Nanobody design against a bacterial four helix bundle protein

An asparagine at the end of a short loop, just before a helix begins, is the landmark of this site on a four helix bundle protein from Bacteria candidate phyla. The binder is a nanobody (VHH) of 124 residues. Computation, not experiment, supplies every structure here and every verdict on whether a change strengthens binding, weakens it or leaves it alone.

Target sequence: MATVRQFEDLLAWKKSRELVSKVYKAFSGCKDYGFRDQIQRASVSIMSNIAEGFESGTRQEFLNYLYIAKGSAGEVRAQLYAAFDIGYLNIETFKYLNGLATECSRLVASFIKSLKTSELSGLQHKKEKSKKELEREELDQHIKRILEDSKKQPPQTS

Starting nanobody: QVQLQESGGGLEQAGDSLRLSCAASGLTFSNYAMGWFRQAPGKEREFVAYIILNLDLTYYTNSVKGRFTISRDNAKNTVYLQMNSLKPEDTAVYYCARQTRLRDSSDVESYAYWGQGTQVTVSS

Predicted complex (target, then binder):
């Protein structure tokens, strides 16, 4: 139920696995090999960093890997816009992949939030935080409160 | 040269099933769609279904959702439209089309290659 025993059980990892599969398939016919290699590697980086973080042994190391995974999800999203604009993707494939990458980012961010506010069962032993880590967490909580006080997320339309 | 040939049209009764085929030659492998469109007498050509060739993403107009299925044979460059639970409103000339503009795959204007059409008639 609330116990996570392996990284395969993480929703963020499952979604990243799905994203990787679809990115590779969508770009299998792309002849811009440099672009293709870049977006495919960025997508794999999401699932790899989630798994490495889970296996790392401390909560703080896990958080560090999750931030890298979140950054890689952002990289995939940016590259999907580029691919659409330069004509490598139709609108349907762009929307589909962008939706998957956005969901990856959301799930990673949600998991980061959970690790900061509670400990998950089944994680390896973690440890003590430095003063700088504690100061960063305080800053993150301040930012989170500011965002919650602004109260709403705009609908996703320009 | 891209060539599209539809087959499988005919006269059916309401509730029956029919499968249309679209053989395509000269296809370029890509993220483009293959689509089925239809045109009833006195109406404009309307979107029925499309499939994106790399990911096999499929989309349907609301009036056929759950009744029609678009699919393709990976080896043959052939696209199918399985039409179940046919209704008199499905009566139309059905066109297979190949998308050439990576925009809205339900938009007739994104398709430049069209078959000759095959008549489907559904009587009550």
């Amino acid at each position: 139920m609330a116990t996570v025993r392996q990284f395969e059980d993480l929703l963020a990892w499952k979604k990243s696995r799905e994203l990787v599969s679809k990115v590779y398939k969508a770009f299998s016919g792309c002849k811009d090999y440099g672009f293709r290699d870049q977006i495919q590697r960025a997508s794999v980086s999401i699932m790899s960093n989630i798994a490495e973080g889970f296996e790392s042994g401390t909560r703080q190391e896990f958080l560090n890997y999750l931030y890298i995974a979140k950054g890689s999800a952002g990289e995939v999203r940016a590259q999907l816009y580029a691919a659409f604009d330069i004509g490598y993707l139709n609108i349907e494939t762009f929307k589909y992949l962008n939706g998957l990458a956005t969901e990856c980012s959301r799930l990673v961010a949600s998991f980061i939030k959970s690790l900061k506010t509670s400990e998950l069962s089944g994680l390896q032993h973690k440890k003590e935080k430095s003063k700088k880590e504690l100061e960063r967490e305080e800053l993150d909580q301040h930012i989170k409160r500011i965002l919650e006080d602004s109260k709403k997320q705009p609908p996703q339309t320009s | 040269q891209v060539q599209l040939q539809e087959s499988g049209g005919g006269l059916e009764q309401a509730g029956d099933s029919l499968r249309l085929s679209c053989a395509a030659s000269g296809l370029t492998f890509s993220n483009y769609a293959m689509g089925w469109f239809r045109q009833a007498p006195g109406k404009e050509r309307e979107f029925v279904a499309y499939i994106i060739l790399n990911l096999d993403l499929t989309y349907y107009t609301n009036s056929v959702k759950g009744r029609f299925t678009i699919s393709r044979d990976n080896a043959k460059n052939t696209v199918y439209l399985q039409m179940n639970s046919l209704k008199p409103e499905d009566t139309a000339v059905y066109y297979c089309a190949r998308q050439t503009r990576l925009r809205d795959s339900s938009d007739v204007e994104s398709y430049a290659y069209w078959g000759q059409g095959t008549q489907v008639t559904v009587s009550s």

Numbering runs sequentially along each chain and follows no antibody scheme. The landmark asparagine is the target's N90, in the loop G87 to N90, with F84 before it and the helical E92, T93 and Y96 after it. Nearby, the target's K22, K25 and A26 lead into another loop at G29 and C30. In the starting model, the binder's N31 (CDR1) and L102 (CDR3) meet the N90 loop, L55 and L57 (CDR2) rest on target Y96, and Y50 and S105 hydrogen bond to target E92. Every replacement is in the binder, and each mutant is built on and compared with the best design so far.

N54K lengthens a CDR2 asparagine that only grazes the target's K25, A26 and S28. The predicted effect is negative, and the starting design stays. The mutant cannot be placed on the target with confidence, so contacts offer no explanation. A positive charge near target K25 may be unwelcome in this arrangement of the loops.

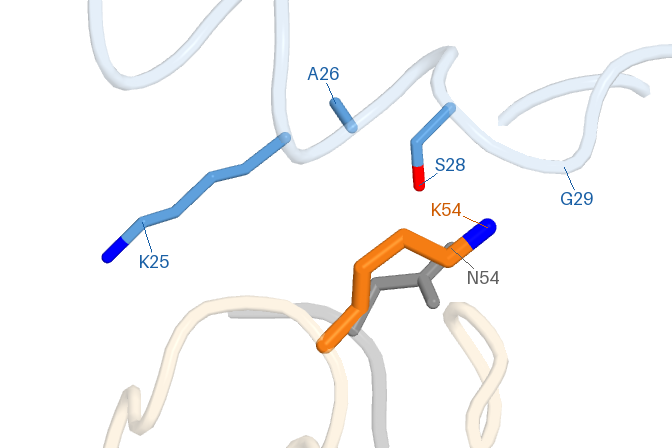
N54K near target K25, A26, S28 and G29, with the old side chain in gray, the new one in orange and the target's residues in blue. Dashes in these pictures mark polar contacts in a single prediction; only those that persist from model to model count as bonds in the text.

F29W/N54Q/S105D changes all three CDRs. The binder's F29 brushes target S28, N54 lies lightly against K25, A26 and S28, and S105 hydrogen bonds to target E92. The modelled interface deteriorates, and the set is dropped. No reliable pose emerges. Aspartate at 105 would face the like charge of E92, which makes it a suspect, although the three replacements cannot be separated.

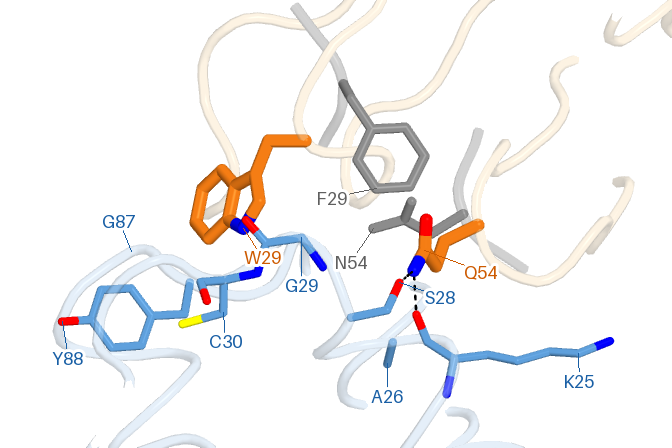
N54Q and F29W, shown with target K25, A26, S28 to C30, G87 and Y88.

Y32M exchanges a CDR1 tyrosine that has no steady contact with the target for a flexible, nonpolar methionine. The prediction is essentially unchanged, and the tyrosine is kept. A neutral result fits a side chain that does little at this stage, but the mutant's placement is uncertain, so this is weak evidence that the position is free to vary.

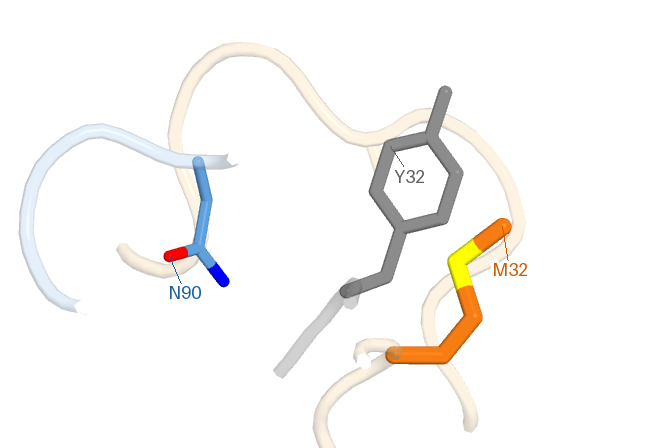
Y32M beside target N90.

L102Q puts an amide in place of the CDR3 leucine that lies against the target's G87, L89 and N90. The modelled interface improves, and this mutant becomes the best design so far. Q102 hydrogen bonds to the backbone of target F84 and L89 and rests against F84. Where a helix gives way to a loop, backbone groups are often left without partners, and glutamine can probably satisfy some that leucine could only cover. The binder's Y32 and Q99 also gain contact with N90, while Y50 loses its hydrogen bond to E92 and Y59 moves off that residue.

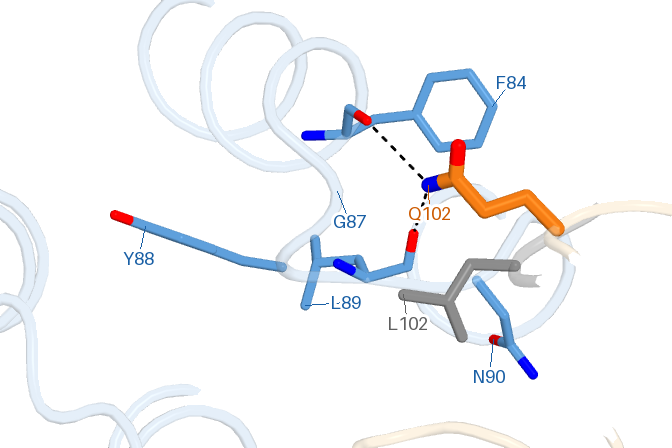
L102Q with target F84, G87, Y88, L89 and N90.

Y32V/Q99R/Q102V alters the group around the N90 loop. The binder's Y32 leans on N90, Q99 hydrogen bonds to it, and Q102 holds the backbone of F84 and L89. The predicted effect is strongly negative, so L102Q remains the base. No trustworthy pose is available, but valine has no side-chain group to replace the hydrogen bonds of Q102, and arginine may be too long for the place of Q99. Any of the three replacements could contribute.

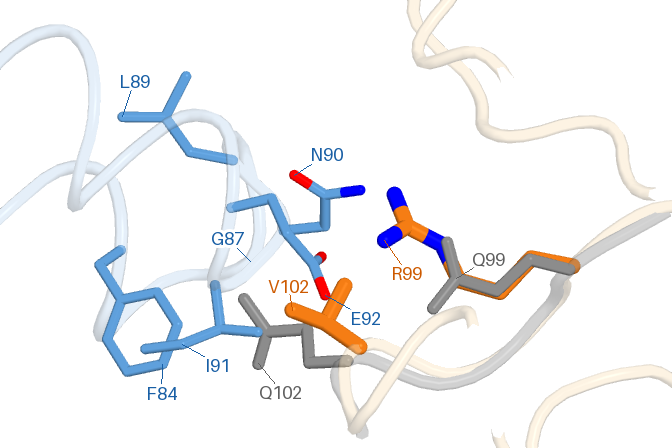
Q102V and Q99R laid onto the earlier design's pose, with target F84, G87 and L89 to E92.

N54K is next made on the L102Q background, where the binder's N54 still only skims target K25, A26 and S28. The modelled interface deteriorates sharply, and asparagine stays. Again the complex is too uncertain to show a cause. The change in CDR3 has evidently not made this position hospitable to lysine.

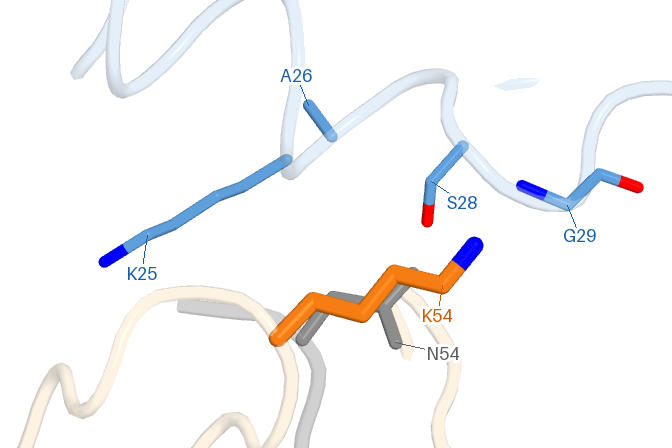
N54K alongside target K25, A26, S28 and G29.

L57M swaps the branched CDR2 leucine resting on target Y96 for a longer, unbranched side chain. Here the predicted effect is large and positive, making L57M/L102Q the best design so far. M57 keeps the contact with Y96 and also reaches target E92. Methionine is flexible enough to lie along both an aromatic ring and the aliphatic part of a glutamate, which may let the nanobody sit more closely. In keeping with that, new backbone-to-backbone hydrogen bonds join binder N31 to target N90 and binder Q102 to target I91.

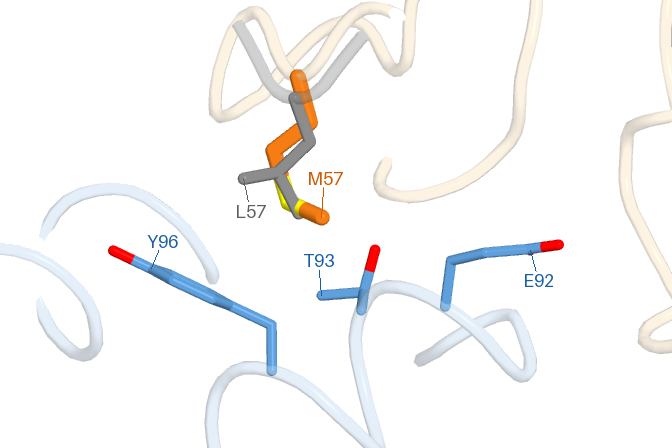
L57M with target E92, T93 and Y96.

N31D/Y50T/S105R involves three residues in contact with the target. The binder's N31 hydrogen bonds to the backbone of A26 and Y88 and also meets L89, N90 and T93. Y50 lies against target E92, and S105 hydrogen bonds to N90 and E92. The modelled interface deteriorates badly, and none of the three is retained. Without a dependable pose, the reasons are conjecture. Aspartate cannot donate hydrogen bonds as asparagine does, threonine offers less surface than tyrosine, and arginine, though opposite in charge to E92, may not fit where serine does.

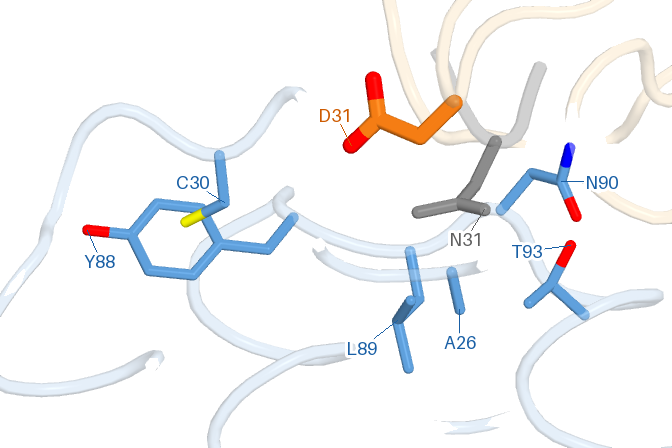
N31D among target A26, C30, Y88, L89, N90 and T93.

M57L/Q102P/S105P restores leucine at 57 and puts two prolines into CDR3. The binder's M57 covers target E92 and Y96, Q102 bonds to the backbone of F84, L89 and I91, and S105 bonds to N90 and E92. The predicted effect is heavily negative, and the mutant is set aside with its pose unresolved. The reversion undoes a known gain in the predictions. Proline also lacks both a backbone NH and a polar side chain, so it probably breaks hydrogen bonds while constraining the loop.

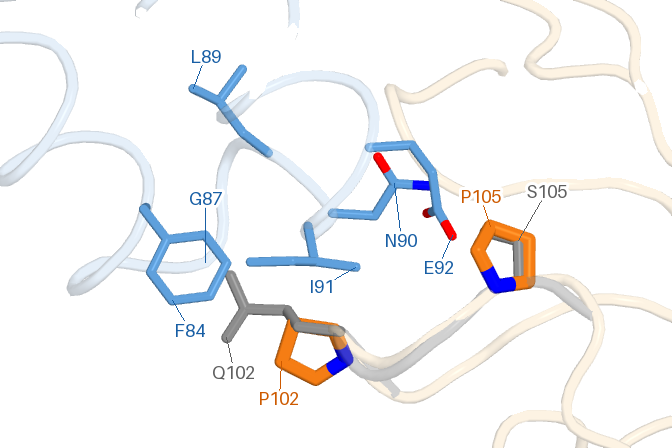
Q102P and S105P laid onto the earlier design's pose, with target F84, G87 and L89 to E92.

I52E introduces a carboxylate at the CDR2 isoleucine that lies against target E92. The modelled interface holds about level, and L57M/L102Q remains the best design so far. E52 accepts a hydrogen bond from target T93, which may explain why an acid is tolerated so near E92. The binder's F29 gains contact with Y88, and N54 and L55 with T93, but N31 loses its hydrogen bonds to the backbone of A26 and Y88. The gains and losses appear to cancel.

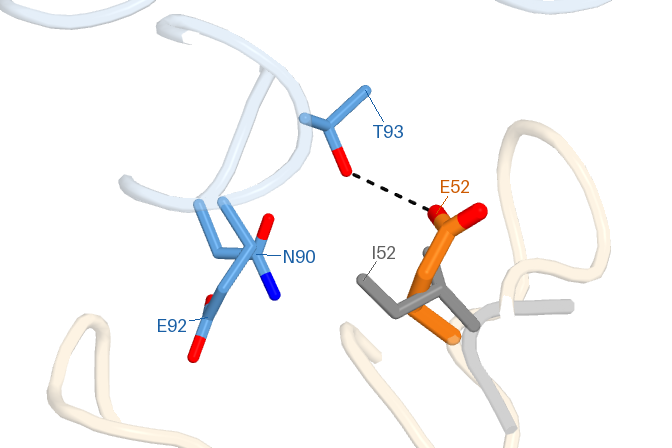
I52E with target N90, E92 and T93.

N54K is now made on L57M/L102Q, in which the binder's N54 hydrogen bonds to the backbone of target A26. The predicted effect is markedly negative, and the replacement is not carried forward. K54 bonds instead to the backbone of target S28, and the backbone links from binder N31 to N90 and from binder Q102 to I91 disappear. Accommodating the longer side chain seems to pull the nanobody out of register with the N90 loop.

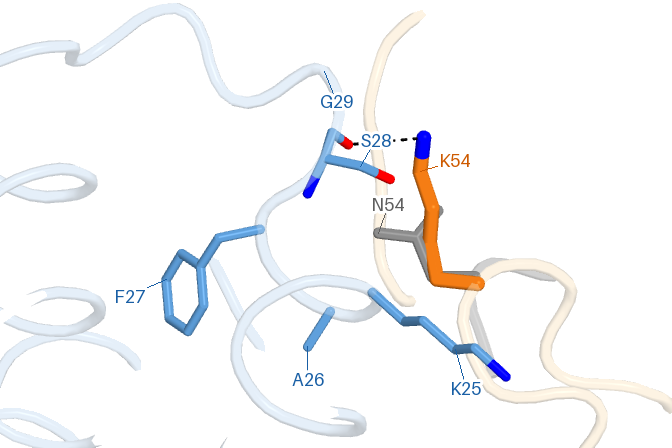
N54K with target K25 to G29.

L55D/M57V/Q99S shortens or reshapes three contact residues. The binder's L55 lies across target K22, K25, A26 and Y96, M57 covers E92 and Y96, and Q99 hydrogen bonds to N90. The modelled interface deteriorates severely, leaving the best design so far unchanged. The mutant has no credible placement. Aspartate might look suited to two lysines, but leucine probably uses their aliphatic stems and the nonpolar surface of A26 and Y96. Valine and serine may also fall short of their partners.

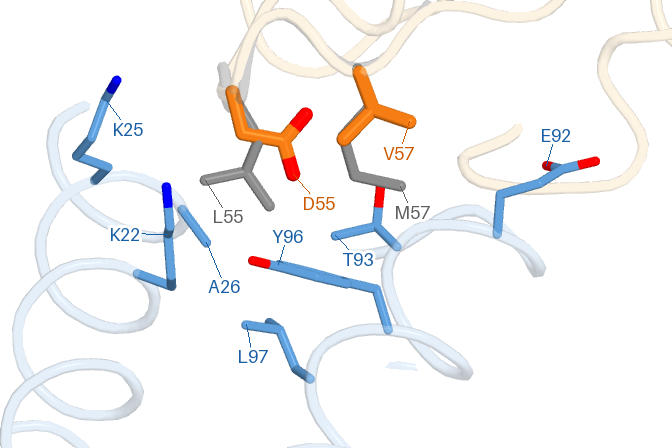
L55D and M57V laid onto the earlier design's pose, with target K22, K25, A26, E92, T93, Y96 and L97.

F29W/I52E/N54K combines replacements seen before. The binder's F29 has only a glancing contact with target S28, I52 lies against E92, and N54 bonds to the backbone of A26. The modelled interface improves, and all three enter the best design so far. W29 hydrogen bonds to the backbone of target A26 and nestles among F27, G29, C30 and Y88. E52 bonds to target T93, and K54 now lies along A26 and T93. The binder's L55 extends to T93 and L97 and Y32 meets G87, while N31 gives up its bonds to A26 and Y88.

Tryptophan, with a broad ring and an NH donor, plausibly takes over from N31, and E52 may offset the charge of K54. The gain belongs to the combination: I52E alone is neutral, N54K alone is unfavorable, and F29W is never tested alone.

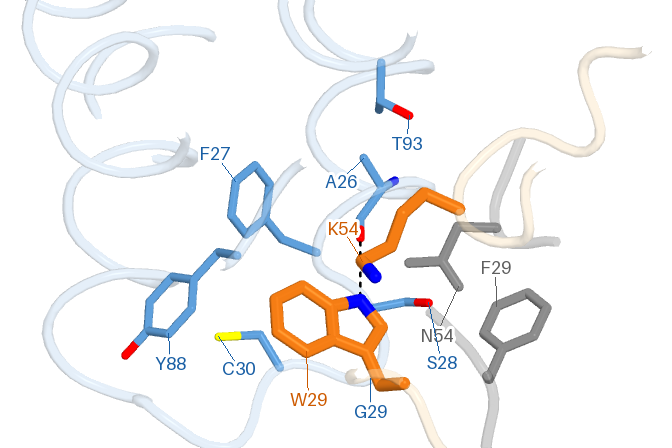
F29W and N54K with target A26 to C30, Y88 and T93.

W29V/L55D/S105N acts on three parts of this interface. The binder's W29 sits between target A26 to C30 and Y88, L55 spans K22, K25, A26, T93, Y96 and L97, and S105 bonds to N90 and E92. The predicted effect is negative by a wide margin, and the mutant is discarded. Its pose is unreliable, but valine can supply neither the area nor the hydrogen bond of tryptophan, and aspartate again puts a charge on a largely nonpolar patch. The share of S105N is unknown.

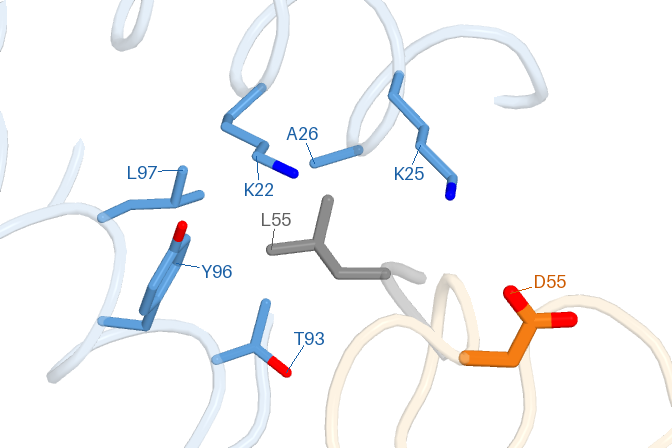
L55D laid onto the earlier design's pose, with target K22, K25, A26, T93, Y96 and L97.

W29F/K54D/R101D returns phenylalanine to CDR1 and turns two bases into acids. The binder's W29 bonds to target A26 and contacts F27, G29, C30 and Y88, K54 lies along A26 and T93, and R101 just reaches N90. The modelled interface deteriorates greatly, so the previous design stands. No pose is firm enough to show why. Phenylalanine lacks the ring NH, D54 could repel the binder's own E52, and the added negative charge may sit poorly near target E92.

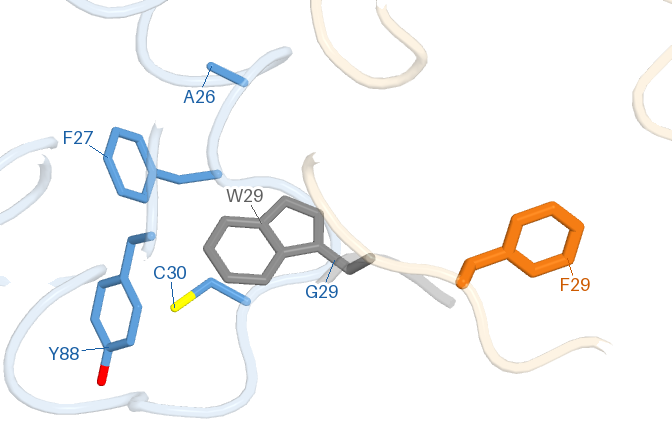
W29F laid onto the earlier design's pose, with target A26, F27, G29, C30 and Y88.

The best design overall is F29W/I52E/N54K/L57M/L102Q. Its interface is modelled with confidence and is predicted to be far better than that of the start. It also includes a salt bridge from binder D56 to target K25 and a hydrogen bond from binder Y32 to the backbone of G87.

Final nanobody: QVQLQESGGGLEQAGDSLRLSCAASGLTWSNYAMGWFRQAPGKEREFVAYIELKLDMTYYTNSVKGRFTISRDNAKNTVYLQMNSLKPEDTAVYYCARQTRQRDSSDVESYAYWGQGTQVTVSS

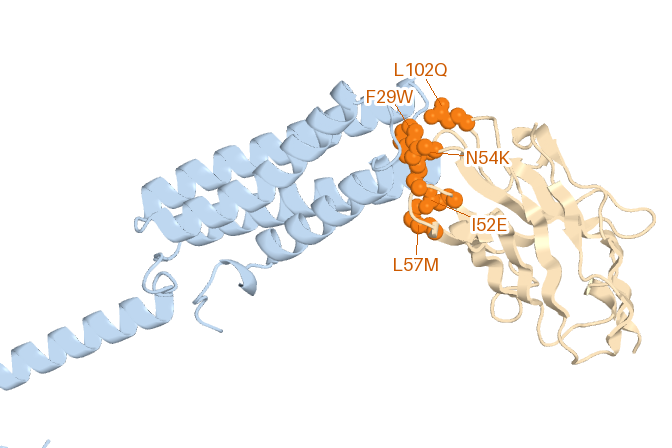
The whole final complex, with the target in pale blue, the binder in pale orange and the side chains that differ from the start as orange spheres.

The predictions favor a binder that meets the target's N90 loop with hydrogen bonds and its helical surface with nonpolar side chains. The clearest preferences, each isolated by a single replacement, are glutamine at binder position 102 for the backbone of F84 and L89, and methionine at 57 to span E92 and Y96. Tryptophan at 29, glutamate at 52 and lysine at 54 are favored as a set, covering the target from A26 to C30 along with Y88 and T93. Leucine at 55 and serine at 105 appear worth keeping, the first for the patch around A26 and Y96 and the second as a small polar partner for N90 and E92, though both are changed only in combinations.

The predictions disfavor lysine at 54 on its own. With less certainty, they also argue against acids at 55 or 105, prolines at 102 and 105, and shorter side chains at 29, 57 or 102. A charge opposite to that of a nearby target residue does not appear sufficient if it costs packing or hydrogen bonds.